The target is a GAF domain-containing protein from Alphaproteobacteria.

Target sequence: MLKSLFRERRRTSAVHALNILDSSPEPGFDRFVERAATSFDAPIALLSLIHGNQQWFKATRGIEIVCNPRHRSFCTFALDNPDVLEICDPCSDPRVAELPAVNAAPFVHYYIGVPLRVAGGIDVGALCVFDTRRRSPASADQKAYLMALARQASVALESRADLLRMEGAA

Starting minibinder sequence: GVYFDLEFQNADGKIIYNFHFEELEDGVSMTIEVEKAEPDTGREREILRRLAEFLLRRFYQVIREVNAQ

Backbone model:
Amino acid sequence: MLKSLFRERRRTSAVHALNILDSSPEPGFDRFVERAATSFDAPIALLSLIHGNQQWFKATRGIEIVCNPRHRSFCTFALDNPDVLEICDPCSDPRVAELPAVNAAPFVHYYIGVPLRVAGGIDVGALCVFDTRRRSPASADQKAYLMALARQASVALESRADLLRMEGAA
Amino acid sequence: GVYFDLEFQNADGKIIYNFHFEELEDGVSMTIEVEKAEPDTGREREILRRLAEFLLRRFYQVIREVNAQ
Repeated sequence: MLKSLFRERRRTSAVHALNILDSSPEPGFDRFVERAATSFDAPIALLSLIHGNQQWFKATRGIEIVCNPRHRSFCTFALDNPDVLEICDPCSDPRVAELPAVNAAPFVHYYIGVPLRVAGGIDVGALCVFDTRRRSPASADQKAYLMALARQASVALESRADLLRMEGAA
Repeated sequence: GVYFDLEFQNADGKIIYNFHFEELEDGVSMTIEVEKAEPDTGREREILRRLAEFLLRRFYQVIREVNAQ
């Protein structure tokens, strides 16, 4: 059995059910990235969905980007992680050392990301923070706060889908 | 205690729903503010009620997860 293929099909179906891709920016989701960036005193935060081979951004802080190939994303490595993914020195991490964002603008030297987990335990994306300066590992309080934000964003994604469904059920 | 704020717009952008949830020692506080230019309809009130029910259930799940640590 190809467990990874089955998992990717479940993720794709879950993302489609959210009815979120290609939607306009919304202040409610922008607030999650603003709070994440502020809590880390960091220049960049992103809220992204992983759909097939694409990373699509519902909200951004500190960078103008709409989508990214999945193979160029840090967030793909946060999926199916039971906890946070933290990379304090991307240049020395073989998963990401060769990515354009590390070796060219914005010159990422720190990453932390939490999966956005929805019903059925399915990770549909991530809430993440980047810095252009290296950092020591985040404190337990910073990690707990980011995890709580990601949990709230996951609730927001599901509740938004329910709202749209209720409005269309006339 | 645990708390969060959520903001939603309806499909045409004319209504903004603002939810604030806060864990209390013996319960939950839920505050709802609705921003719109026109009077509520019965359909809009029913949508609000159902959205509030979904969000309250989700918030109780978050409280249980935090308190199970």

All structures and changes in binding described here come from computation, and none has been measured.

## Design 1: N18T

Problem: N18 sits on the binder's second strand. What happens when it becomes threonine?

Solution: N18T is predicted to be strongly deleterious. N18 has no stable contact with the target, yet with threonine the binder cannot be placed reliably. The contacts do not explain this, and the starting design stays.

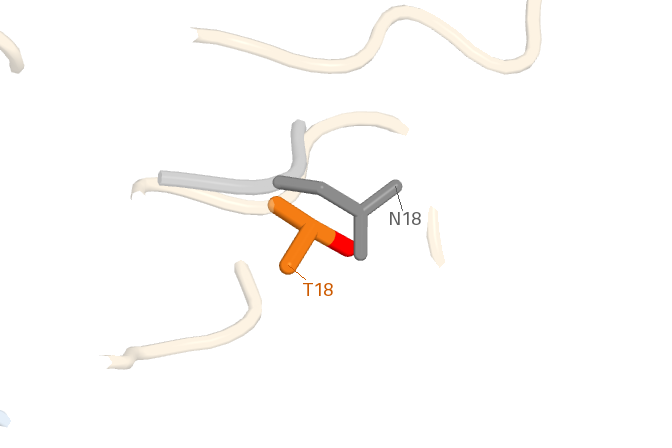
N18T laid onto the earlier pose, with the old side chain gray, the new one orange and no target residue (otherwise blue) near enough to draw. Only one of the repeated predictions is pictured each time, with dashes for its possible hydrogen bonds; the text follows the consensus of the predictions, so the two can differ.

## Design 2: L51W

Problem: How does tryptophan fare in place of L51, on the binder's helix?

Solution: The prediction for L51W is strongly deleterious. Leucine only grazes target S159 and M166, and tryptophan leaves no convincing bound arrangement. Its double ring may need more room than the site offers, so leucine stays.

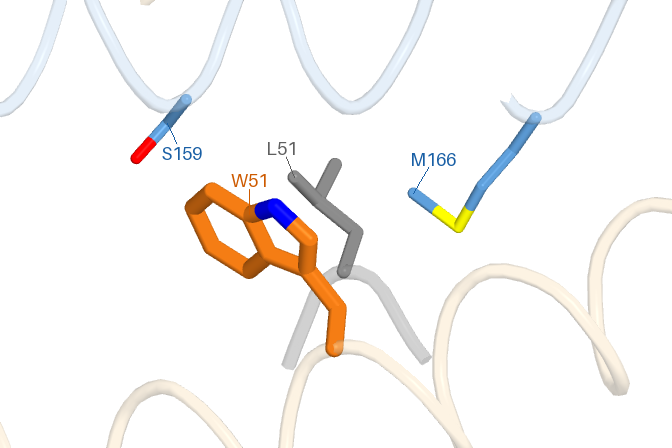
L51W laid onto the earlier pose, with target S159 and M166.

## Design 3: F8Y

Problem: F8Y adds a hydroxyl to a ring on the binder's first strand. What follows?

Solution: This substitution is predicted to be deleterious and is dropped. F8 rests against target A156, S159 and R160, whereas Y8 meets target L164 and E167 in a shifted pose. The strand finds new contacts with target G28, F32 and R35, but binder Y3 and F4 let go of target Q152, and binder D5 loses its salt bridge to target R35. The hydroxyl probably fits poorly where the plain ring sits.

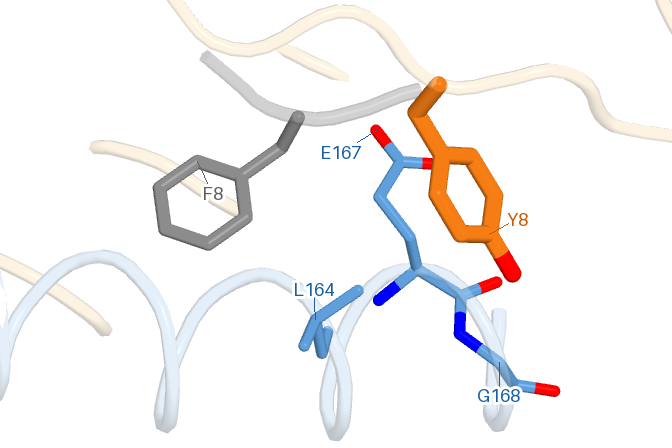
F8Y with target L164, E167 and G168, the old binder laid onto the new pose.

## Design 4: L51E

Problem: What does a negative charge do at binder helix position 51?

Solution: L51E is predicted to be strongly deleterious, and leucine remains. Its light contacts with target S159 and M166 give way to a complex that cannot be modelled with confidence. A carboxylate is costly to remove from water, and the nearby methionine likely offers little in return.

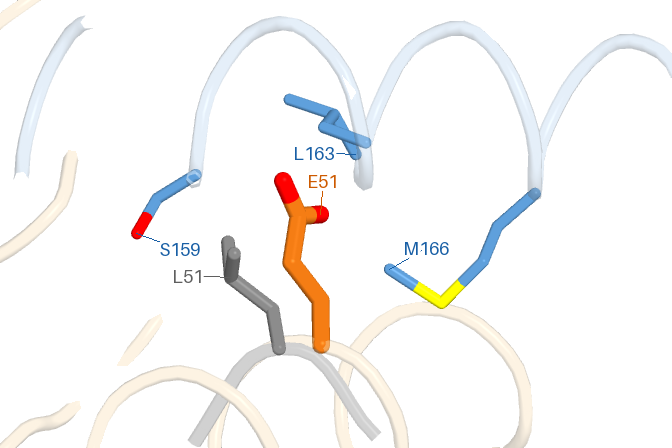
L51E laid onto the earlier pose, with target S159, L163 and M166.

## Design 5: N10S

Problem: N10 lies in the loop after the binder's first strand. What does serine do here?

Solution: N10S is predicted to be beneficial and gives the best design so far. Asparagine brushes target L163 and E167, and serine only E167. Binder Y3 also loses its backbone hydrogen bond to target Q152, and binder V62 its packing against target R151. The contacts do not account for the gain, though a smaller residue may sit more easily in this loop.

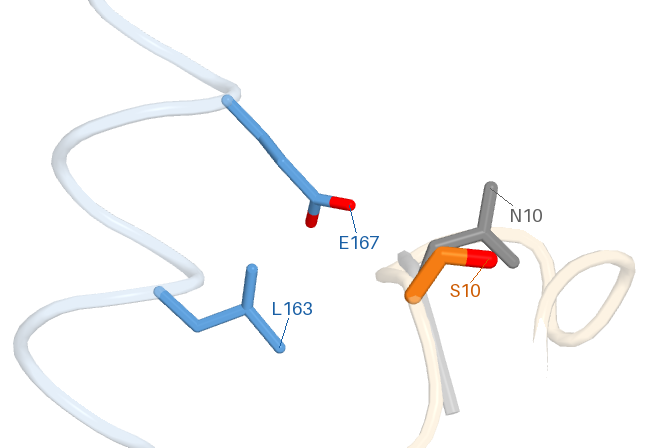
N10S with target L163 and E167.

## Design 6: F54I

Problem: With S10 in place, suppose F54 on the binder's helix trades its ring for isoleucine. Which way does the design move?

Solution: The predicted effect of F54I is beneficial, and it is carried forward. F54 lies against target E158 and S159, while I54 lies against target D162. Binder L51 now packs against target M166. Binder R58 exchanges its salt bridge to target E158 for packing there and a hydrogen bond to target S159. The smaller hydrophobic side chain may let its neighbours settle against the target's helix.

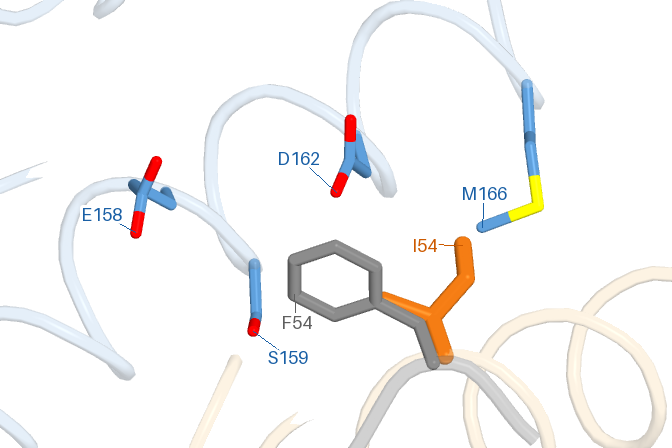
F54I with target E158, S159, D162 and M166.

## Design 7: F8E

Problem: What if F8, on the binder's first strand, becomes glutamate?

Solution: F8E is predicted to be highly deleterious, so F8 stays. The ring's packing against target A156, S159 and R160 is lost, and no dependable pose emerges. Although an arginine might seem to invite an acid, this patch appears to want a nonpolar surface.

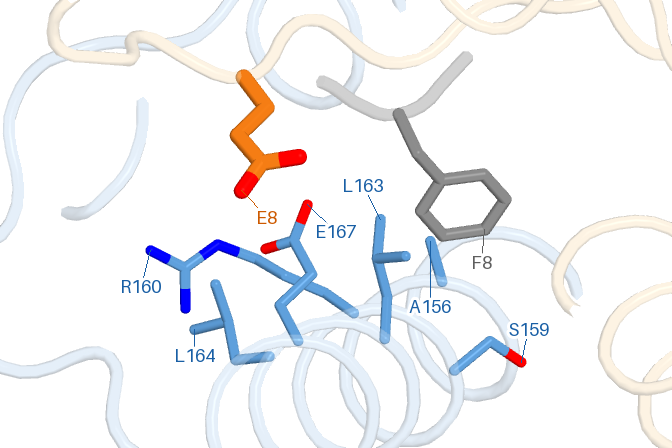
F8E laid onto the earlier pose, with target A156, S159, R160, L163, L164 and E167.

## Design 8: Y3T

Problem: Early in the binder's first strand, how does threonine compare with Y3?

Solution: Y3T is predicted to be about neutral and is not kept. Tyrosine skims target Y145 and Q152. Threonine makes a backbone hydrogen bond to Q152, while binder D5 loses one to target R31. The gain and loss may cancel.

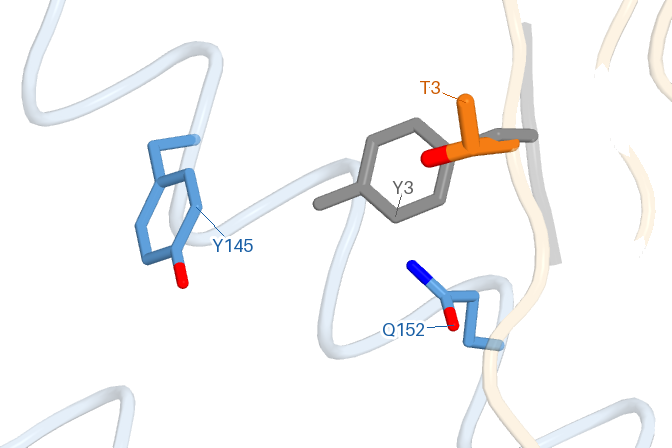
Y3T with target Y145 and Q152.

## Design 9: D40L

Problem: D40L replaces an acid with a hydrophobic residue in a binder loop. What is the effect?

Solution: It is predicted to be beneficial, and L40 joins S10 and I54 in the best design so far. Neither aspartate nor leucine keeps up a contact with the target, so the interface gives no explanation. An effect on the binder's own conformation or charge is possible.

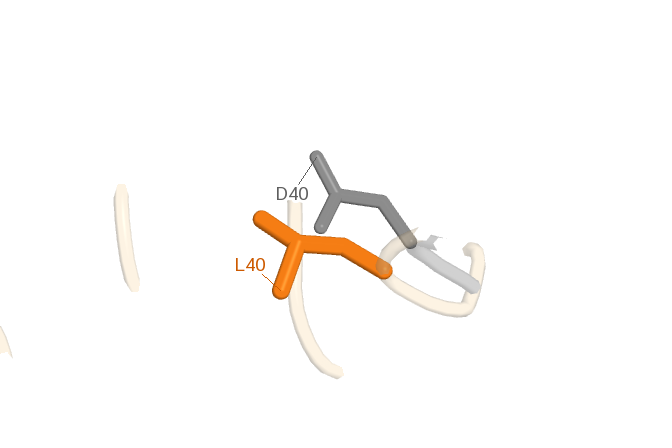
D40L, with no target residue close enough to draw.

## Design 10: S10R

Problem: What comes of giving binder loop position 10 a long, positively charged arginine?

Solution: S10R is predicted to be strongly deleterious, and serine stays. Where serine just reaches target E167, arginine forms a salt bridge with it, but the pose moves. Binder V2 gains packing against target Q152, and binder F4 against target F32 and A156. Meanwhile binder D5 loses its backbone hydrogen bonds to target R31 and Q152 and its salt bridge to target R35. The new charge pair seems a poor exchange for that anchorage.

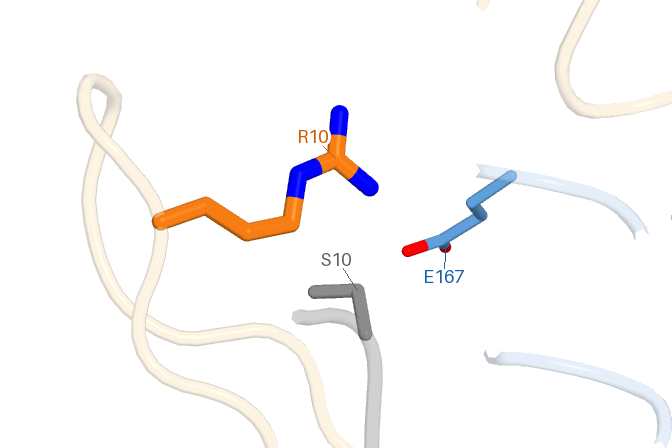
S10R with target E167, the old binder laid onto the new pose.

## Design 11: R58L

Problem: How does the design respond when R58, on the binder's helix, becomes leucine?

Solution: A strongly deleterious effect is predicted for R58L, so arginine is retained. R58 packs against target V155 and E158, hydrogen-bonds to target S159 and forms a salt bridge with target D162. With leucine, the binder's placement becomes uncertain, plausibly because the shorter, nonpolar side chain cannot supply those polar interactions.

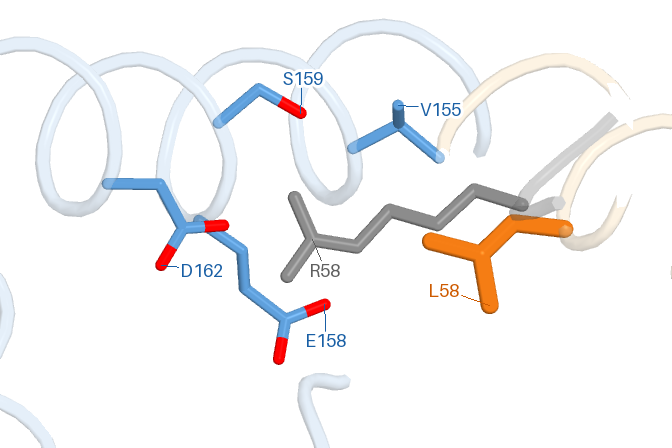
R58L laid onto the earlier pose, with target V155, E158, S159 and D162.

## Design 12: Q9G

Problem: Q9G removes a side chain from the binder's first strand. What changes?

Solution: The substitution is predicted to be roughly neutral, and Q9 stays. Glutamine lies against target E26, whereas glycine makes only glancing contact with target L163. Elsewhere, binder E65 gains a salt bridge to target R151. The glutamine's contact is either of modest value or offset by that gain.

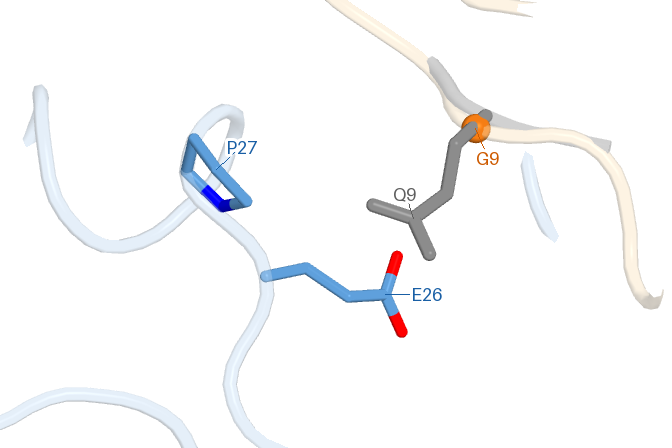
Q9G with target E26 and P27.

## Design 13: L51F

Problem: What does phenylalanine do at position 51 of the binder's helix?

Solution: L51F comes out essentially neutral in the prediction and is not adopted. Leucine by now packs against target L163 and M166, and phenylalanine keeps both while adding target S159. Together with the tryptophan and glutamate results on the starting design, this suggests a hydrophobic site with a size limit.

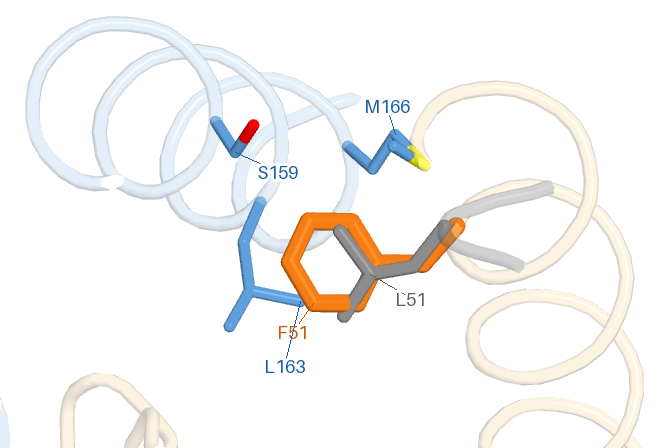
L51F with target S159, L163 and M166.

## Design 14: Y3F

Problem: What happens when Y3, on the binder's first strand, loses its hydroxyl?

Solution: Y3F is predicted to be close to neutral, and tyrosine remains. Light contact with target Y145 and Q152 narrows to Q152 alone, and binder E65 gains a salt bridge to target R151. Since threonine also makes little difference, this side chain probably contributes little.

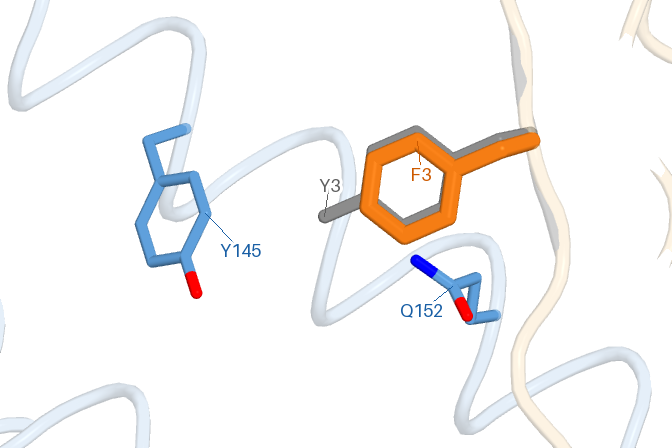
Y3F with target Y145 and Q152.

## Design 15: F8I

Problem: Isoleucine is hydrophobic and common in strands. How does it fare in place of binder F8?

Solution: F8I is predicted to be strongly deleterious and is set aside. The pose shifts, and I8 meets target L163 and L164 instead of A156, S159 and R160. Binder Y3 and F4 find new partners, but binder D5 loses its backbone bonds to target R31 and Q152 and its salt bridge to target R35. Read alongside tyrosine and glutamate, this implies that the site needs a flat shape as well as nonpolar character.

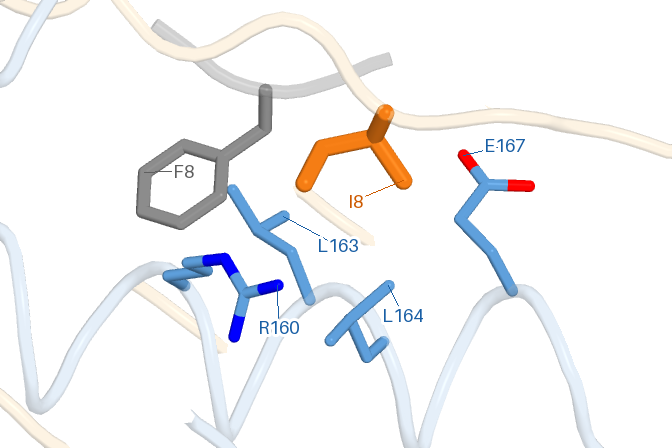
F8I with target R160, L163, L164 and E167, the old binder laid onto the new pose.

## Design 16: S10F

Problem: Suppose binder loop residue S10 becomes phenylalanine. What results?

Solution: The prediction for S10F is highly deleterious, so serine stays. Its faint contact with target E167 gives way to no reliable bound pose. Serine outperforms asparagine, arginine and phenylalanine here, which points to a preference for small size.

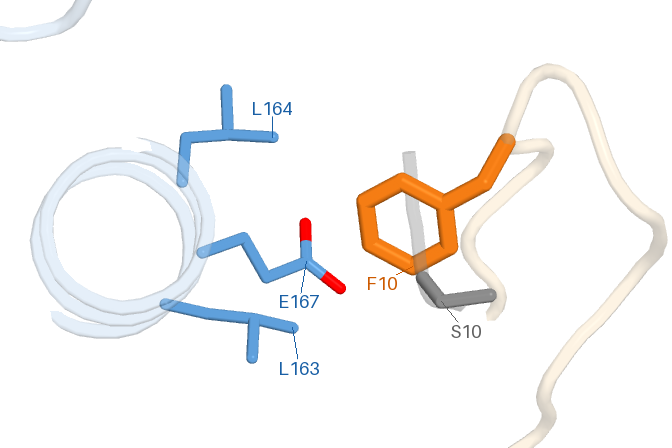
S10F laid onto the earlier pose, with target L163, L164 and E167.

## Design 17: N18H

Problem: On the binder's second strand, how does histidine compare with N18?

Solution: N18H is predicted to be strongly deleterious and is not kept. Asparagine now brushes target R31, and with histidine the binder has no well-defined placement. So slight a contact hardly explains the loss. Because threonine fares similarly, N18 may support the binder's own structure.

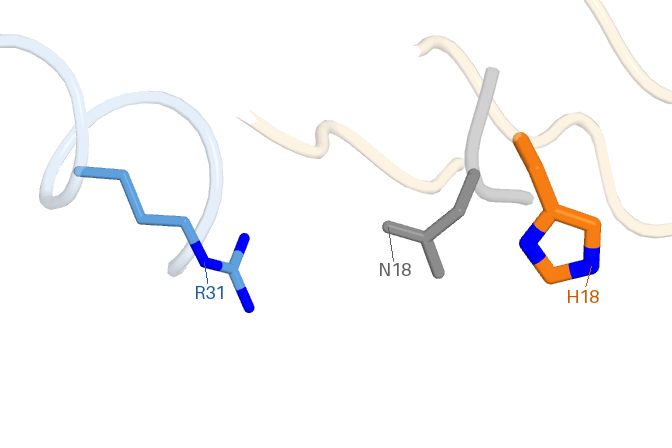
N18H with target R31.

## Design 18: Y60R

Problem: Y60R puts a positive charge on the binder's helix. What does that do?

Solution: Its predicted effect is about neutral, and Y60 stays. Neither side chain has a lasting contact with the target, which may be why the exchange is tolerated. Binder E65 gains a salt bridge to target R151 without evident benefit.

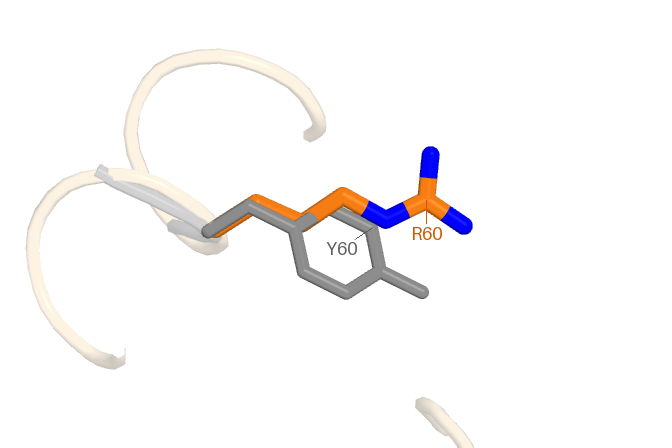
Y60R, with no target residue close enough to draw.

## The best design overall

The best design carries N10S, F54I and D40L. Together they are predicted to be strongly beneficial relative to the start, and the interface is modelled with confidence.

Final sequence: GVYFDLEFQSADGKIIYNFHFEELEDGVSMTIEVEKAEPLTGREREILRRLAEILLRRFYQVIREVNAQ

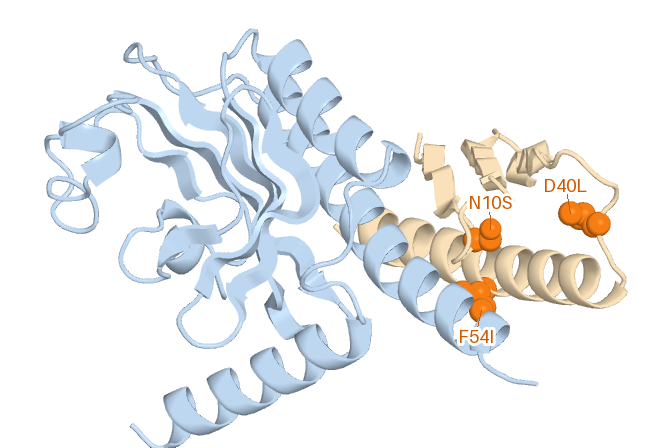
The final complex, with the target pale blue, the binder pale orange and the side chains that differ from the start as orange spheres.

## What this target wants

The predictions favor a binder that brings both a strand and a helix against the target's helices. On the strand, binder D5 makes backbone hydrogen bonds to target R31 and Q152 and salt bridges to target R31 and R35, while binder E7 also pairs with R31. Hydrophobic binder F4 and L6 between them cover target F32, Q152 and V155. At binder position 8, phenylalanine against target A156, S159 and R160 is preferred to every replacement tried.

On the binder's helix, the predictions favor leucine or phenylalanine at 51 against target L163 and M166, isoleucine over phenylalanine at 54 against target D162 and M166, and arginine at 58 to combine packing with polar bonds. Binder R43, I47 and R50 extend the interface around target M166 and E167, while binder L55 and V62 meet target S159 and R151 respectively.

Binder positions with little or no contact also matter: the predictions favor serine at 10, asparagine at 18 and leucine over aspartate at 40. Positions 3, 9 and 60 tolerate the substitutions tried. The changes to avoid, by these predictions, are bulk at 10, tryptophan or an acid at 51, the loss of F8, N18 or R58, and new contacts that come at the cost of D5's hold on the target.